User: What surface does this minibinder cover on its target, a type III secretion system chaperone from Shewanella?

Target: MYKDDFIAQLRLELGNPALAFNSDNVCRLVIDNQLVIDLEWLDDDALYMYSDIGHSQLLSKEQLTLLLEANAFGQGTGKACIAINNQHVTLQQLLSNEALNIANFTGELELLIAHALQWQNHLLTRSNINSNETVT

Starting binder: PSVVERRVYEYAAELEEIFGAPVTVERKDGNYRLTIALPDENLLIVVRPPEDPDGPLPPAIYPPGDESDYQYVNRR

This is the structural model for those sequences.
């Protein structure tokens, strides 16, 4: 699938006619004002999907260990993996060009969104930033 | 200020303490945007106001980079 064909189909599928890859081949999606998913078109016509789910300064060593355990055989990440890059905790998934049709992409995107939201809620809801805001 | 807005500013003060860096708060597109001025990046945390003013304030971390490239999608 060509990059321009993919993005044209994505505009229709997501209902946003302005969707585009920028000069770095990234399409940055803000989903429901809750989550950002980056779509990066690679040189071999594969698609890299990734999202920030945390930051190492916000997380305990126990939470970081849990994230590594979640990678074990995909039990907490599905087809994605969790990594740390420059202190950002990311959930990442590669789709080969052979897997790029709009129906398969849509299914994989929905699964990535679900995992990313689940991890954000799990990690951030238990942080002292959220839990100490209100005393009732 | 509203209960939610006061809670967001308290959140920003906690973030300043955690990161040891200045945090600015901006209301935009119905959300609160907390920018943490780190030496190597501006870390953006977005708080969606809860329907219940006393409910949790779950933050979302937006990736580093040019937020002018953000493209909004609403699922149903």
């Amino acid at each position: 699938m060509y990059k321009d064909d993919f993005i044209a189909q994505l505009r229709l599928e997501l209902g946003n006619p302005a969707l585009a890859f920028n000069s770095d081949n990234v399409c940055r999606l803000v989903i429901d004002n809750q989550l950002v998913i980056d779509l990066e078109w690679l040189d071999d016509d594969a698609l890299y999907m990734y999202s920030d789910i945390g930051h190492s300064q916000l997380l305990s060593k126990e939470q970081l260990t849990l994230l590594l355990e979640a990678n074990a055989f995909g039990q907490g990440t599905g087809k994605a993996c969790i990594a740390i890059n420059n202190q950002h905790v990311t959930l990442q998934q590669l789709l080969s060009n052979e897997a790029l049709n709009i129906a398969n992409f849509t299914g994989e995107l929905e699964l990535l969104i679900a995992h990313a939201l689940q991890w954000q809620n799990h990690l951030l809801t238990r942080s002292n930033i959220n839990s100490n805001e209100t005393v009732t | 200020p509203s209960v939610v807005e006061r809670r967001v500013y308290e959140y920003a003060a906690e973030l300043e303490e955690i990161f040891g860096a200045p945090v600015t708060v901006e209301r935009k597109d119905g959300n609160y945007r907390l920018t943490i001025a780190l030496p190597d990046e501006n870390l953006l945390i977005v708080v969606r106001p809860p329907e219940d003013p006393d409910g949790p304030l779950p933050p979302a971390i937006y990736p580093p980079g040019d937020e002018s490239d953000y493209q909004y999608v609403n699922r149903r």

Model: The 76-residue binder covers several strands and their neighboring helices and loops. One of its strands pairs with the target backbone from Arg28 to Asp32, a loop lies across target Val30 and Val36, and its first helix reaches target Leu58 and Ile129. All structures and binding outcomes here are computed rather than measured. Each trial makes a substitution in the template, meaning the best design so far.

User: What does Y62E do?

Model: It is predicted to be very harmful. Binder Tyr62 rests on target Val30 and Val36, and with glutamate the binder cannot be placed reliably. A charged side chain probably suits this nonpolar patch poorly.

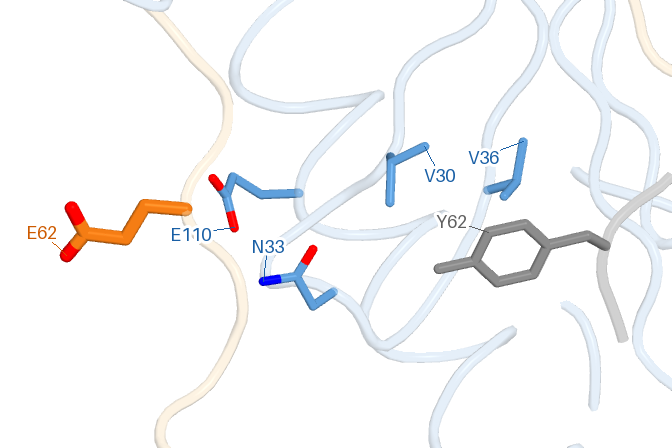
Y62E laid onto the earlier pose, with the old side chain gray, the new one orange, and target residues including Val30 and Val36 blue. In every panel, a dashed line is a polar contact in that particular model; only those that persist from model to model count as bonds in the text.

User: How about R75W?

Model: Predicted binding is about the same. In a binder loop, Arg75 forms salt bridges with target Asp32 and Glu110. Tryptophan gives these up but adds packing on target Leu14, Thr106 and Leu109, perhaps an even trade. The template keeps arginine.

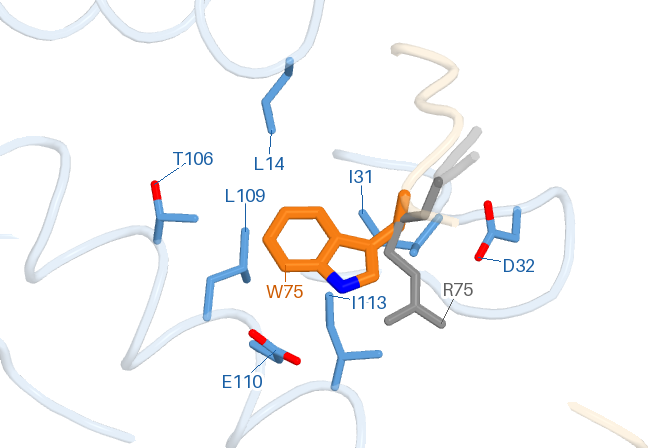
R75W beside target Leu14, Asp32, Leu109 and Glu110.

User: And E10M, in the first helix?

Model: It is predicted to be harmless, but brings no gain and is not kept. Binder Glu10 has no lasting target contact in this template, and methionine only grazes target Asn130.

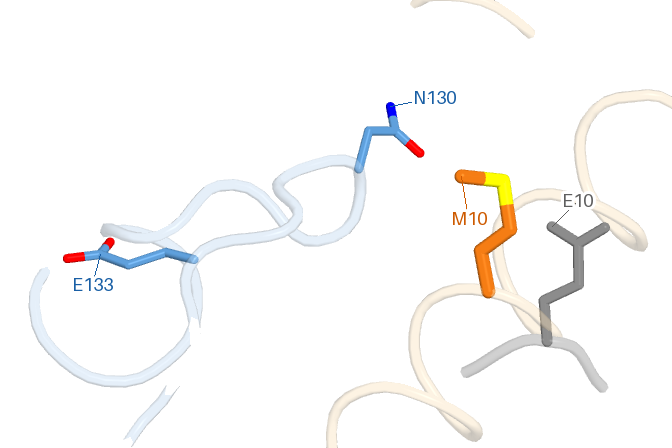
E10M near target Asn130 and Glu133.

User: What happens with R7K, in the same helix?

Model: Predicted binding is weaker. Neither side chain holds onto the target, yet the binder shifts: its Ile61 leaves target Asp52 and Gly54, and its Tyr62 moves onto them from target Val30. The contacts do not explain why.

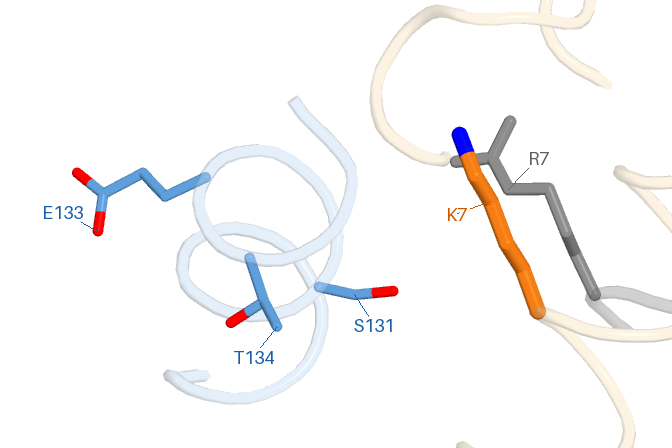
R7K near target Ser131, Glu133 and Thr134.

User: How does A60S fare?

Model: This is expected to be a much weaker binder. Ala60, in the binder's loop, only brushes target Gln34 and Gln120, but serine leaves no dependable binding arrangement. A hydroxyl may disturb the loop's shape.

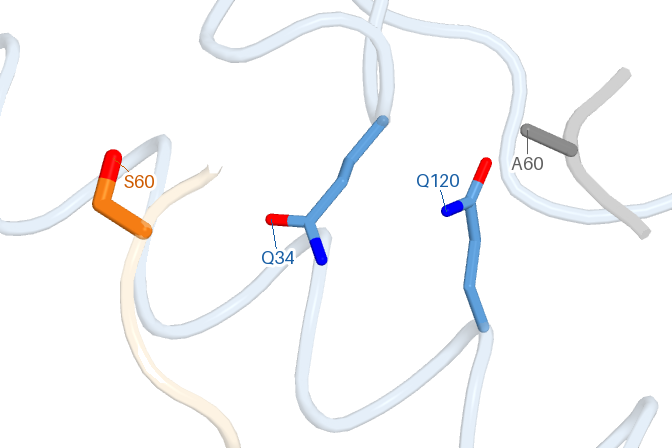
A60S laid onto the earlier pose, beside target Gln34 and Gln120.

User: What about Q71V, in the pairing strand?

Model: Predicted binding hardly changes, and the template stays. Valine loses binder Gln71's hydrogen bonds to the backbone of target Leu19 and Ala20. It still touches Leu19 and pairs with target Arg28 and Val30, suggesting that the side-chain bonds are dispensable.

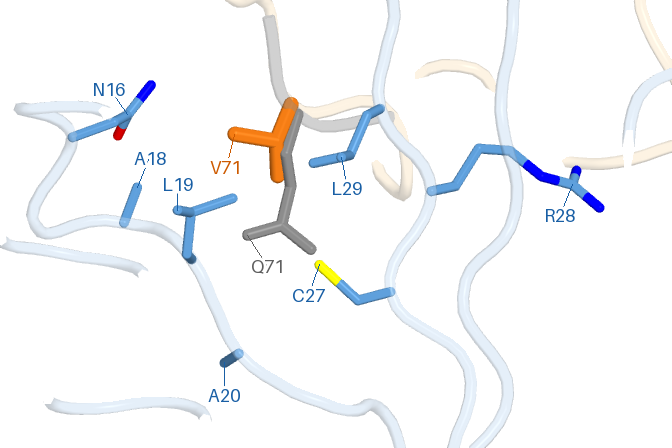
Q71V beside target Leu19, Ala20 and Arg28.

User: What does reversing a charge with R75E do?

Model: It is predicted to be harmless, though it is not adopted. Both salt bridges vanish, and glutamate sits near the like charge of target Asp32. Arginine, tryptophan and glutamate all make a backbone hydrogen bond to Asp32, which may matter more than the side chain.

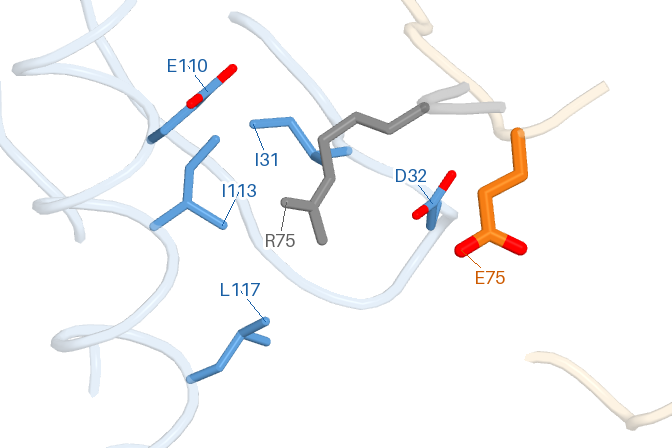
R75E beside target Ile31, Asp32 and Glu110.

User: And V73I?

Model: Predicted binding is stronger, and V73I enters the template. Like valine, isoleucine pairs with the backbone of target Val30 and Asp32 and touches target Leu14 and Ile31. It also reaches target Asn16, so the extra carbon plausibly fills space beside the paired strands.

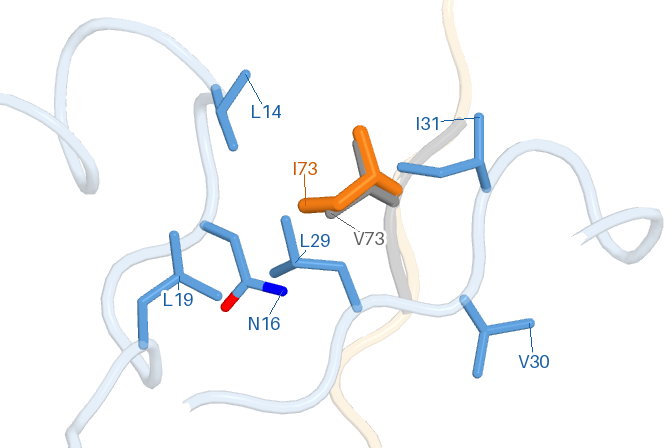
V73I among target Leu14, Asn16 and Ile31.

User: What comes of D54L?

Model: The substitution is predicted to be very harmful. Binder Asp54 lies in a loop with no persistent target contact, yet the leucine variant has no reliable placement. Interface contacts offer no explanation, though aspartate might support the loop's conformation.

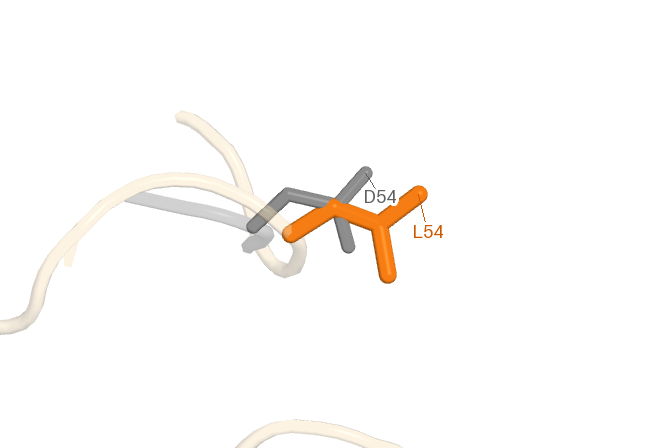
D54L laid onto the earlier pose, with no target residue close enough to draw.

User: How about P58R?

Model: This is expected to be a much stronger binder, and it becomes the template. Binder Pro58 has no stable contact, whereas arginine reaches from the loop to Asn121 on a target helix. That contact may help, as may freeing the backbone from proline's ring, but the trial cannot separate the two.

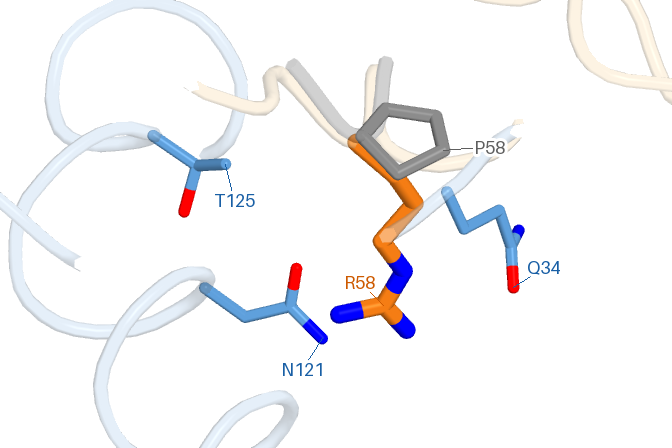
P58R near target Gln34, Asn121 and Thr125.

User: What does Y70W do?

Model: It is predicted to be helpful and is carried forward. Both rings, just before the binder's pairing strand, lie against target Arg28 and Val30, and the larger indole may cover them better. Elsewhere, binder Glu14 gains contact with target Arg126, while losses include binder Arg75's salt bridge to target Glu110 and binder Ile73's contact with target Leu14.

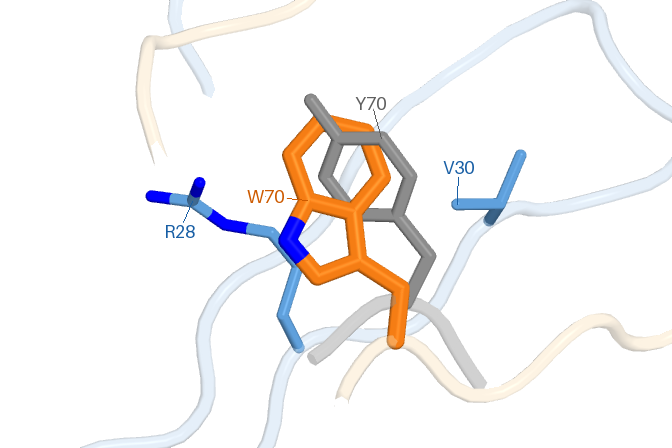
Y70W against target Arg28 and Val30.

User: And I73F?

Model: Predicted binding is weaker, so isoleucine stays. Phenylalanine keeps the strand pairing and touches target Leu14 instead of Asn16, but binder Ile61 and Pro64 lose backbone hydrogen bonds to target Gln120 and Arg28, respectively. The ring may be too bulky for the binder to seat as before.

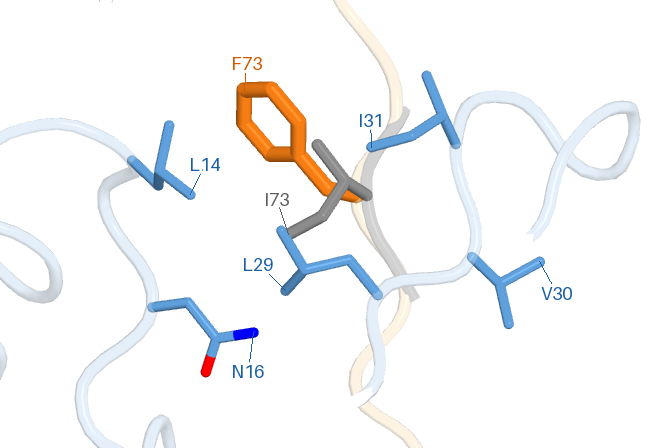
I73F among target Leu14, Asn16 and Ile31.

User: What about G20K?

Model: It is predicted to be neutral and is not kept. Neither glycine nor lysine in this binder loop engages the target consistently.

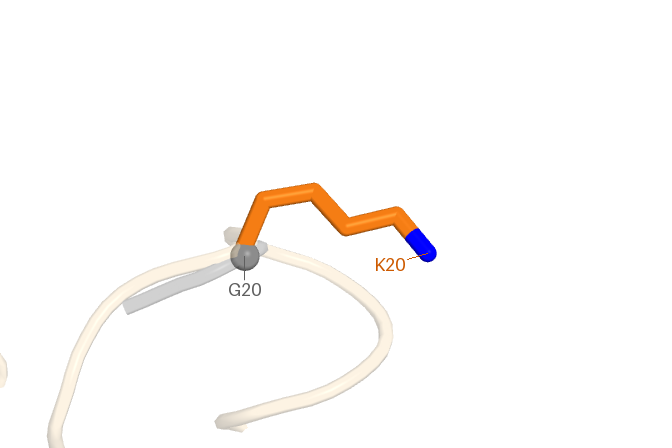
G20K, with no target residue close enough to draw.

User: How does Y11F fare?

Model: Removing the hydroxyl is predicted to be harmful. In the template's first helix, Tyr11 hydrogen-bonds to the backbone of target Leu124. Phenylalanine cannot, and lies against target Arg126 instead, while binder Pro59 and Ile61 lose backbone bonds to target Gln120. The hydroxyl seems to help position both helix and loop.

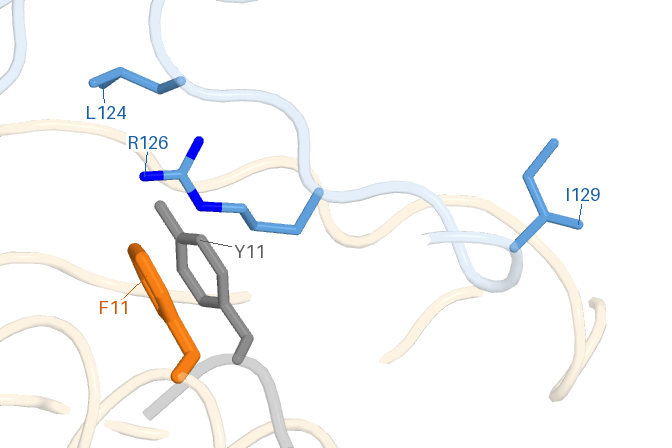
Y11F beside target Leu124, Arg126 and Ile129.

User: What happens with A60V?

Model: A weaker binder is expected. Binder Ala60 now rests on target Gln34, and valine adds contact with target Gln120. However, the hydrogen bonds from binder Pro59 to target Gln120 and from binder Tyr11 to target Leu124 disappear. Together with A60S, this suggests the site prefers a small, nonpolar side chain.

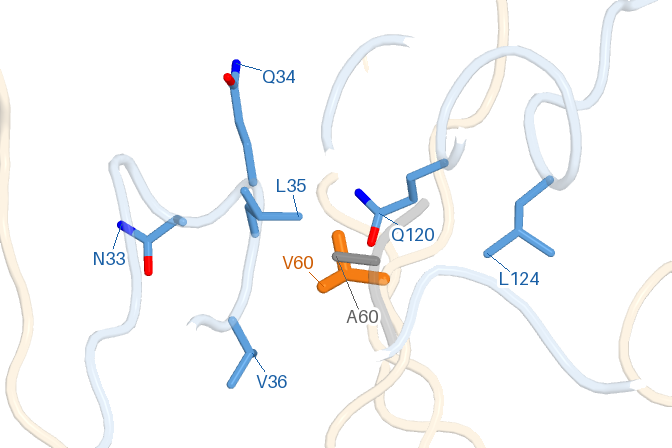
A60V beside target Gln34, Gln120 and Leu124.

User: And Q71E?

Model: Predicted binding is much weaker. Glutamate retains glutamine's strand pairing and packing on target Ala18 and Leu19, and adds a hydrogen bond to target Asn16. Farther away, contacts rearrange, and binder Tyr11 and Pro59 lose their bonds to target Leu124 and Gln120. Since valine is tolerated in an earlier template, the negative charge is a likely cause, although the local contacts do not show why.

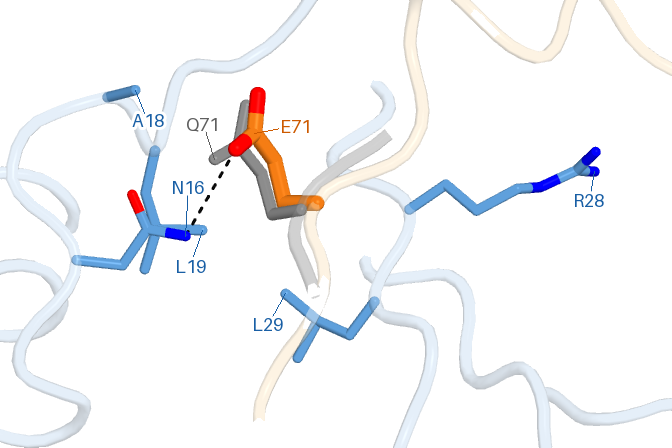
Q71E beside target Asn16, Ala18 and Leu19.

User: Which design is best overall?

Model: It is V73I+P58R+Y70W, with much stronger predicted binding than the start and a confidently modelled interface.

Final binder: PSVVERRVYEYAAELEEIFGAPVTVERKDGNYRLTIALPDENLLIVVRPPEDPDGPLRPAIYPPGDESDWQYINRR

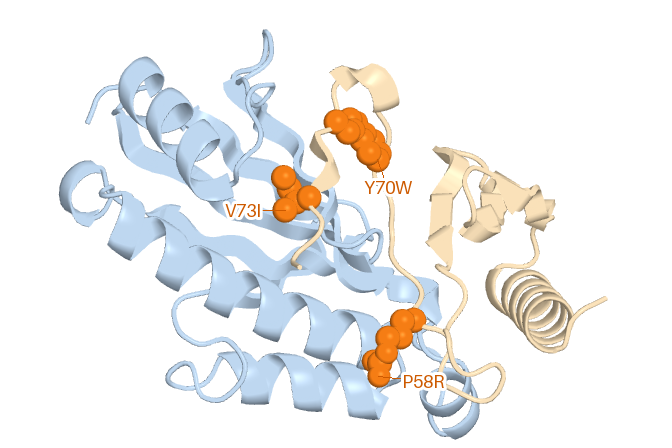
The final complex, with the target pale blue, the binder pale orange and the side chains of V73I+P58R+Y70W as orange spheres.

User: What does this target want from a binder?

Model: The predictions favor a strand whose positions 71 and 73 pair with the backbone of target Arg28, Val30 and Asp32. Position 73 does best with isoleucine, while 71 accepts uncharged glutamine or valine. Tryptophan is favored at 70, over target Arg28 and Val30, whereas 75 tolerates very different side chains.

In the binder's loop, they favor arginine at 58, alanine at 60 and tyrosine at 62, against target Val36. In its first helix, they favor Tyr11 with its hydroxyl. Binder Ile18 and Phe19 also cover target Leu58, although no trial tests them.

The changes to avoid, on these predictions, are negative charge at binder positions 62 and 71, phenylalanine at 11 or 73, and added bulk or polarity at 60. Binder Arg7 and Asp54 are also worth keeping, since the replacements tried weaken predicted binding even though neither residue has a steady target contact.